The site on this bacterial DUF433 domain-containing protein poses a mixed chemical problem. A binder must cover a helical surface of alanines and leucines, accommodate both acidic and basic side chains at its edge, and follow a loop where nonpolar residues are interspersed with glutamates.

Target sequence: MRQVPMRFERITLNPAVATGKACIRDLRFPVSRLLGLLAAGESRESVLKAYPYLEAADIDEALRYAAFLAEDETVELAE

Starting minibinder, 75 residues: SLPREINNLYKEIKSSAKEARRRGLSSEKMYEAELIVGLALVIVLFAKDNPDSEKVKENAHNSLTKLVSSIKGLL

Predicted complex (target, then binder):
């Protein structure tokens, strides 16, 4: 019997890595760090150049993970 | 105000993604919509974490404006 894989295969939770933070493909690179770079305005090209062990699909999956979180988030800036 | 405009752009992006799902757009278009929503969320969170920076808010406004255009183009 074949099971459908986890939706976010590039996002791993390893208790031995970064105290169990969600990381990119068992790298010691938290998803939150990648998303923070993008939020600060780093381009995809700049991120991949600065961190050559990352892949374009890692960036895509991190953004899709953020979209998943956004379904239950209400966020607004104060005026 | 810039915060109000940012909040409205974010709401528009989420509303557009909801409309795309309601219309049953292709898997390719829904994939793109997911990327846009994800990026929009992290842009808004970054601006929220930097409330005293007009530059951060201006960059967020510019980026979200482009994302609104992109997600509307999928519809």
């Amino acid at each position: 019997m074949r099971q459908v894989p986890m939706r976010f295969e590039r996002i791993t939770l390893n208790p031995a890595v970064a105290t169990g933070k969600a990381c990119i493909r068992d790298l010691r690179f938290p998803v939150s760090r990648l998303l923070g770079l993008l939020a600060a305005g780093e381009s995809r090209e700049s991120v991949l150049k600065a961190y050559p062990y990352l892949e374009a699909a890692d960036i895509d999956e991190a953004l899709r993970y953020a979209a998943f979180l956004a379904e239950d988030e209400t966020v607004e800036l104060a005026e | 105000s810039l915060p109000r405009e940012i909040n409205n752009l974010y709401k528009e992006i989420k509303s557009s993604a909801k409309e795309a799902r309601r219309r049953g757009l292709s898997s390719e278009k829904m994939y793109e919509a997911e990327l846009i929503v994800g990026l929009a969320l992290v842009i808004v969170l970054f601006a929220k974490d930097n409330p005293d920076s007009e530059k951060v808010k201006e960059n967020a406004h510019n980026s979200l404006t482009k994302l609104v255009s992109s997600i509307k183009g999928l519809l």

All structures and binding effects here come from computation rather than experiment.

At the start, binder helix 2 lies across the target's helices, while helix 1 follows the loop. Each variant is made from the parent, meaning the best design so far.

## Variant 1: S1R, E34F, K48R

Together, S1R, E34F and K48R are expected to hurt binding greatly. In the parent, binder E34 forms a salt bridge with target R64, while S1 and K48 only graze the target's loop. Phenylalanine cannot keep that charge pair, a plausible cost, but the variant has no reliable modelled pose to check.

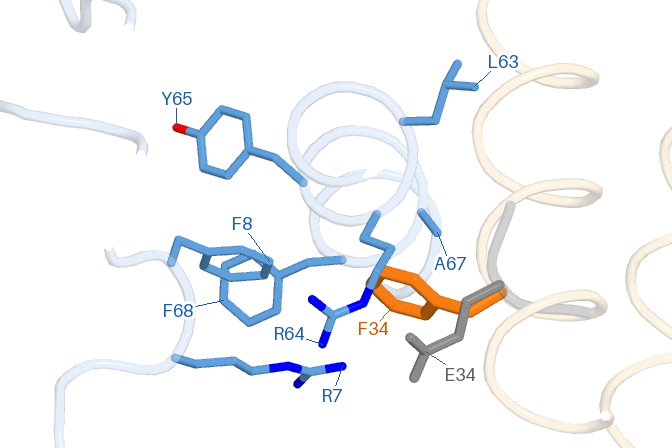
E34F overlaid on the parent's pose near target R64 and A67, with the old side chain gray, the new one orange and target residues blue. These views use one predicted model apiece and draw its polar contacts as dashes; the description keeps to bonds found in a majority of the models.

## Variant 2: N8S, K14M, L41F

The combination of N8S, K14M and L41F is predicted to stabilize the complex greatly. On binder helix 2, L41 touches target A66 and A70, and the larger F41 also reaches L69 and V75. On helix 1, M14 gives up lysine's hydrogen bonds to the target backbone at A70 and E73, and position 8 has no lasting contact either way. The ring's wider coverage is a likely benefit, though this variant alone cannot assign credit. All three substitutions carry forward.

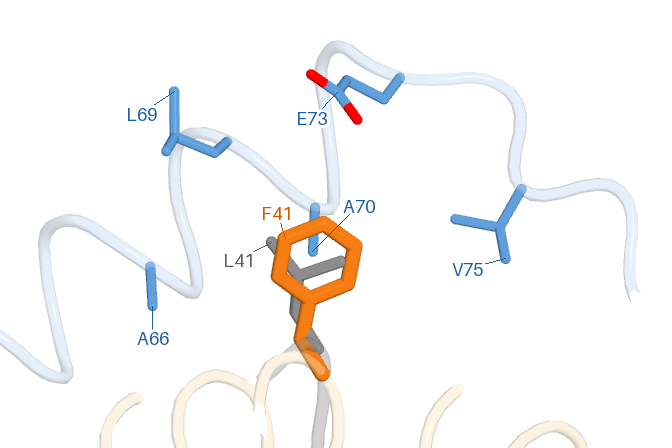
L41F among target A66, L69, A70, E73 and V75.

## Variant 3: Y31K

Y31K is computed to be roughly neutral. The tyrosine on binder helix 2 hydrogen-bonds to target D60 and rests against R64, whereas lysine finds no steady partner. Those tyrosine contacts apparently contribute little overall, and the parent stays.

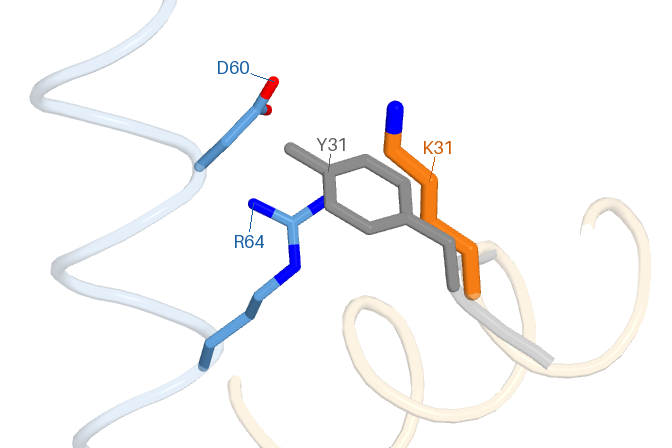
Y31K beside target D60 and R64.

## Variant 4: F41L

The reversal F41L is computed to be strongly unfavorable. Both side chains touch target A66, L69, A70 and V75 here, so the partners alone do not explain the difference. This single substitution isolates the value of binder F41, whose broad ring probably covers the small alanines more fully. F41 stays.

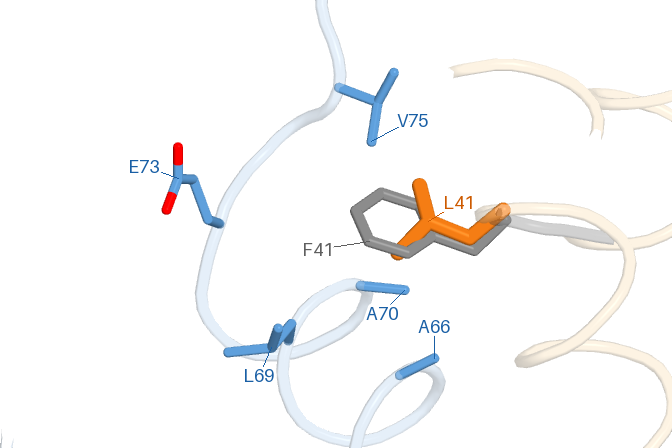
F41L against target A66, L69, A70 and V75.

## Variant 5: N7D, L35A

Pairing N7D with L35A is expected to hurt. Binder position 7 loses target L77, and the shortened position 35 trades target D60 and R64 for L63. Hydrogen bonds from binder Y31 to target D60 and from binder K48 to the target E76 backbone also disappear. Either substitution could be responsible, and neither is kept.

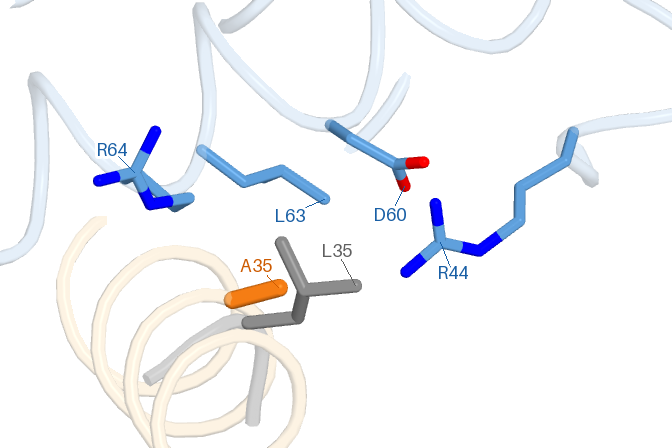
L35A near target D60, L63 and R64.

## Variant 6: G38M, L39F, F41Y

G38M, L39F and F41Y are predicted to destabilize the complex severely. In the parent, binder G38 lies just beside target L63, A66 and A67, while binder L39 meets target L38 and L63. Enlarging both may crowd the helices apart, and tyrosine adds a hydroxyl to a mostly nonpolar patch. Without a dependable pose, these remain inferences.

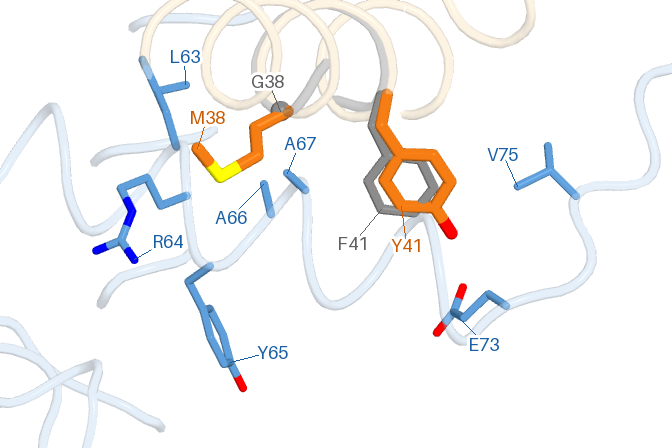
F41Y and G38M overlaid on the parent's pose near target L63, A66, A67 and V75.

## Variant 7: N7D, I43E

N7D with I43E is computed to be unfavorable. Binder D7 again loses target L77, while E43 on helix 2 settles against target A39, which cannot compensate its charge. Both variants containing N7D fare worse, casting suspicion on it, but neither tests it alone.

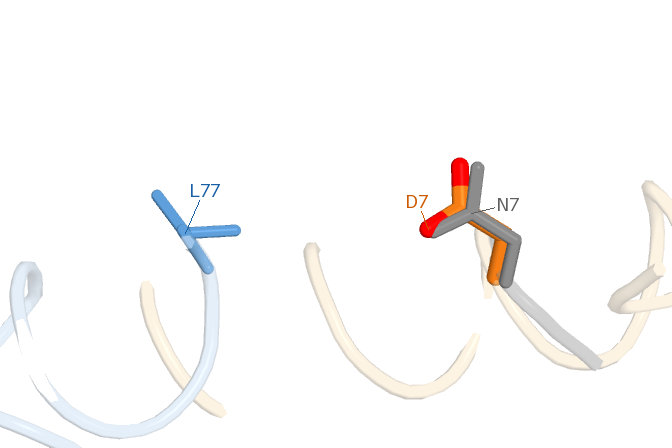
N7D beside target L77.

## Variant 8: E34N, L39N

Introducing E34N and L39N is expected to hurt considerably. No trustworthy pose emerges, but the parent suggests why. A neutral amide cannot replace the salt bridge from binder E34 to target R64, and it is a poor substitute for leucine against the nonpolar target L38 and L63.

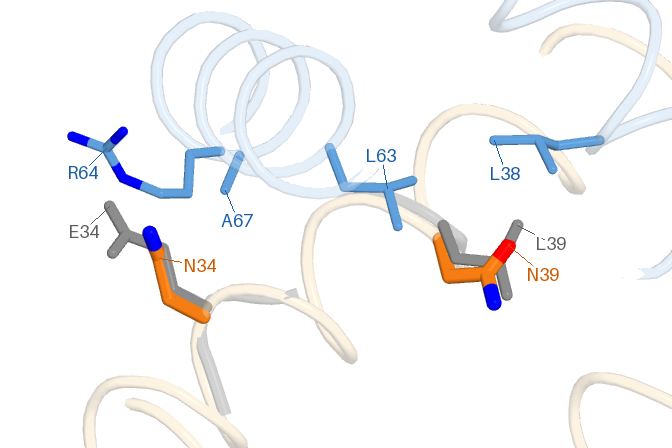
E34N and L39N with target L38, L63, R64 and A67.

## Variant 9: L35Y

On its own, L35Y is predicted to destabilize the complex sharply. Binder L35 lies against target D60 and R64; tyrosine keeps D60 but exchanges R64 for R44 and L63. The rigid ring may fit this charged edge poorly. Reaching new neighbors does not guarantee a better fit.

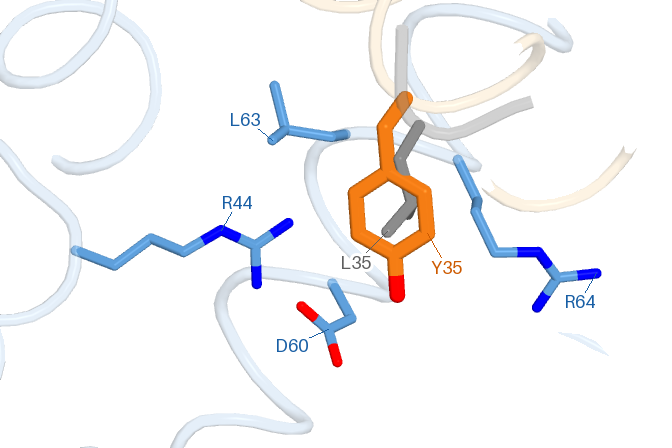
L35Y among target R44, D60, L63 and R64.

## Variant 10: Y31K, L35D, F46N

Y31K, L35D and F46N together are computed to be highly unfavorable. Binder D35 makes only glancing contact and brings negative charge toward target D60. Binder K31 sits near the likewise positive target R64, which loses its salt bridge to binder E34. N46 largely gives up phenylalanine's packing against target A39 and A40. Repulsion and lost nonpolar coverage probably both contribute.

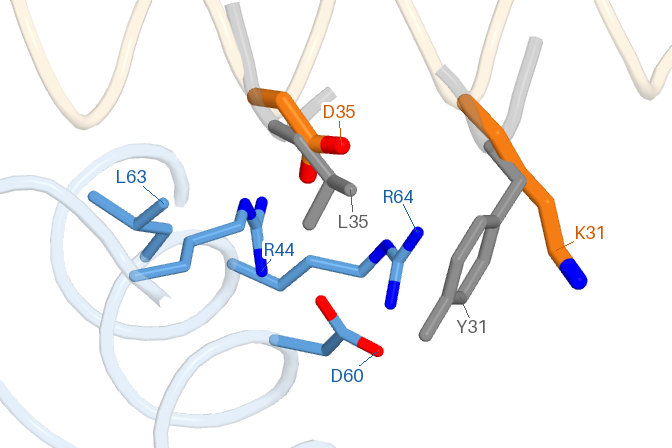
L35D and Y31K near target R44, D60 and R64.

## Variant 11: Y31K, L35K

Combining Y31K with L35K is expected to help. Binder K35 lies along target D60, L63 and R64 and adds a salt bridge to D60 that leucine cannot make, despite the nearby positive target R44. Binder K31 loses tyrosine's hydrogen bond and only brushes target R64.

Since Y31K alone is neutral, K35 is the likelier source of the gain: its flexible carbon chain can pack while its tip pairs with the acid. Both substitutions enter the parent.

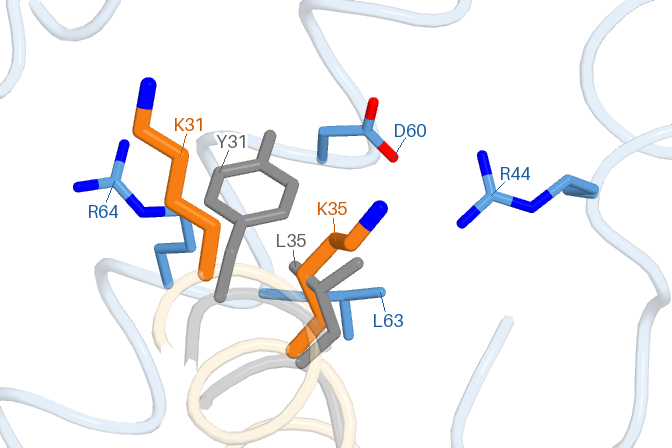
L35K and Y31K with target R44, D60, L63 and R64.

## Variant 12: R21Y, G38F, F41M

R21Y, G38F and F41M are predicted to destabilize the complex greatly. They remove the charge that pairs binder R21 with target E71, put a ring where glycine allows close approach, and take the ring from position 41. Crowding at binder position 38 is again plausible, but the pose is uncertain and the effects cannot be separated.

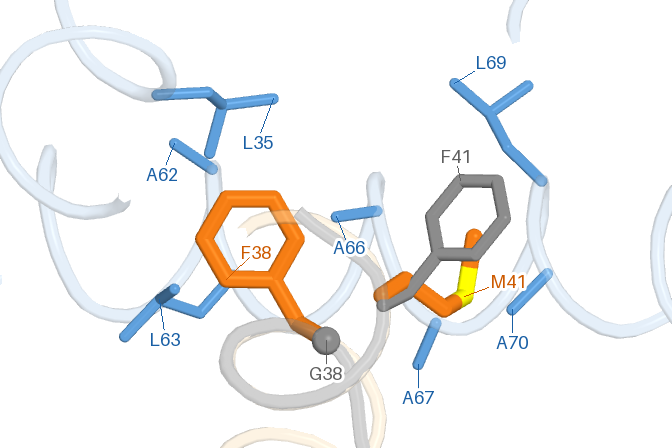
G38F and F41M overlaid on the parent's pose near target L63, A66, A67 and A70.

## Variant 13: N59R

Predicted binding changes little with N59R. On binder helix 3, asparagine skims target A39, A40 and G41, and arginine skims only the last two. The position seems peripheral, and the parent keeps N59.

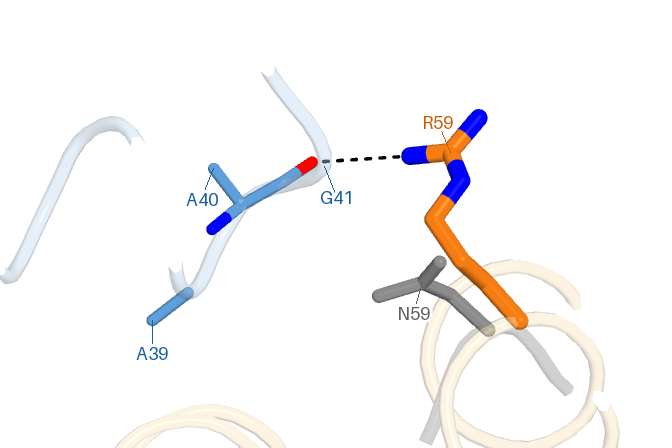
N59R near target A39, A40 and G41.

## Variant 14: K48H

K48H is expected neither to help nor to hurt. Binder K48 has only marginal contact with target L77 in this parent, so little seems lost when histidine makes no steady contact. K48 remains.

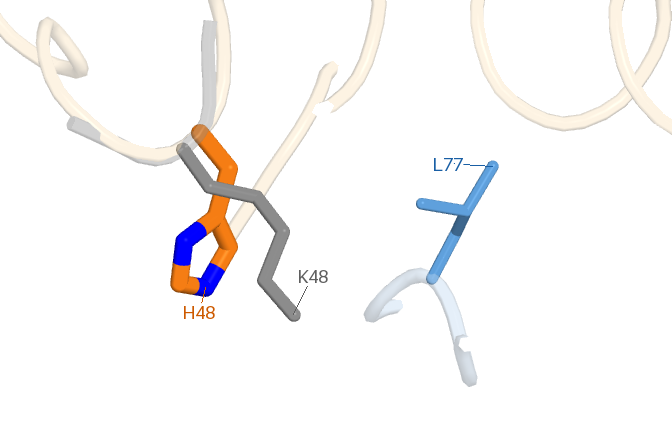
K48H beside target L77.

## Variant 15: P3V

P3V is computed to be favorable. The parent's proline, at the start of helix 1, has no stable contact, whereas valine rests on target L77 and E79. Binder I6 regains target L77, and binder N7 regains target E76 and a hydrogen bond to the L77 backbone. Better seating along the loop appears to outweigh the lost salt bridge from binder R21 to target E71. V3 carries forward.

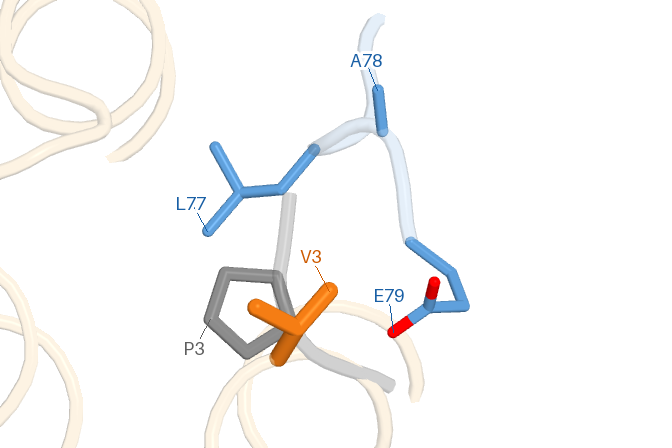
P3V alongside target L77, A78 and E79.

## Variant 16: V3L, K35R, F41I

The set V3L, K35R and F41I is expected to hurt substantially. Binder L3 and R35 keep their predecessors' partners, including the salt bridge to target D60. Binder I41, however, retains only target A70, losing A66, L69, E73 and V75. Losing the ring is the likeliest cause, consistent with F41L.

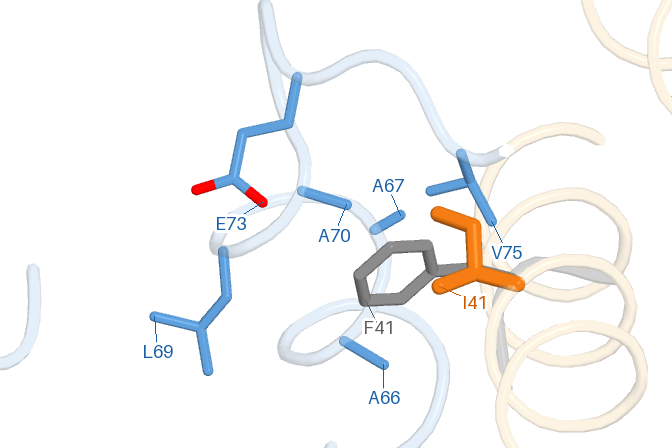
F41I among target A66, L69, A70, E73 and V75.

## Variant 17: K31R, K35I

K31R with K35I leaves predicted stability about the same. Binder I35 still contacts target D60, L63 and R64 but forms no salt bridge. Binder R31 places positive charge near target R64, where lysine packs in the parent. The bridge from position 35 thus appears dispensable, perhaps because isoleucine's packing compensates. The parent is retained.

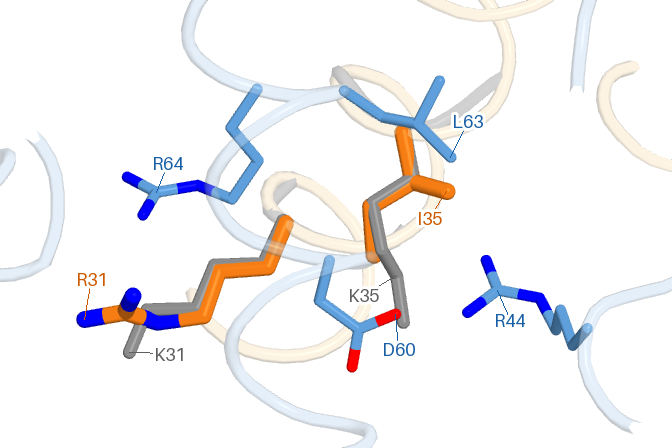
K35I and K31R near target D60, L63 and R64.

## What this target wants

The best design is variant 15, which carries P3V, N8S, K14M, Y31K, L35K and L41F. It is predicted to bind far better than the start, with a confidently modelled interface.

Final sequence: SLVREINSLYKEIMSSAKEARRRGLSSEKMKEAEKIVGLAFVIVLFAKDNPDSEKVKENAHNSLTKLVSSIKGLL

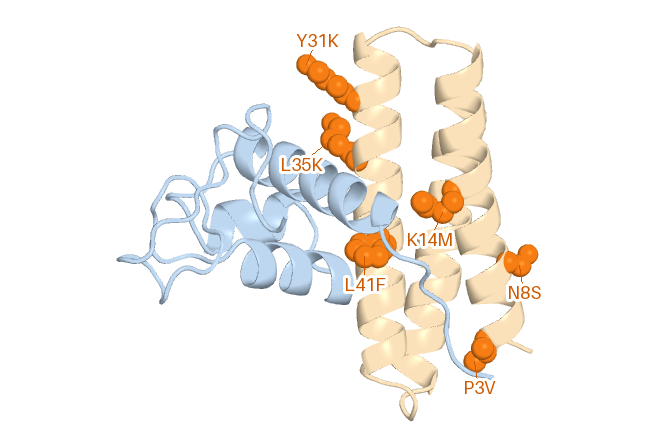
The final complex, with the target pale blue, the binder pale orange and side chains that differ from the start as orange spheres.

The predictions most clearly favor phenylalanine at binder position 41, spread over target A66, L69, A70 and V75. Binder L39, V42 and F46 extend this nonpolar face, and G38 probably needs to stay small, although none of these is tested alone.

At the charged edge, the favored designs keep binder E34 paired with target R64. Position 35 suits lysine, which packs and pairs with target D60, though isoleucine does comparably alongside R31. Along the target's loop, the predictions favor binder V3 against target L77 and E79, accompanied by I6 packing and the hydrogen bond from N7 to the target backbone. Binder positions 31, 48 and 59 tolerate the single substitutions tried.

The predictions argue directly against leucine at binder position 41 and tyrosine at 35. More tentatively, from combined substitutions, they disfavor other replacements for F41, bulk at 38, acids at 7, 35 or 43, and polar residues at 39 or 46.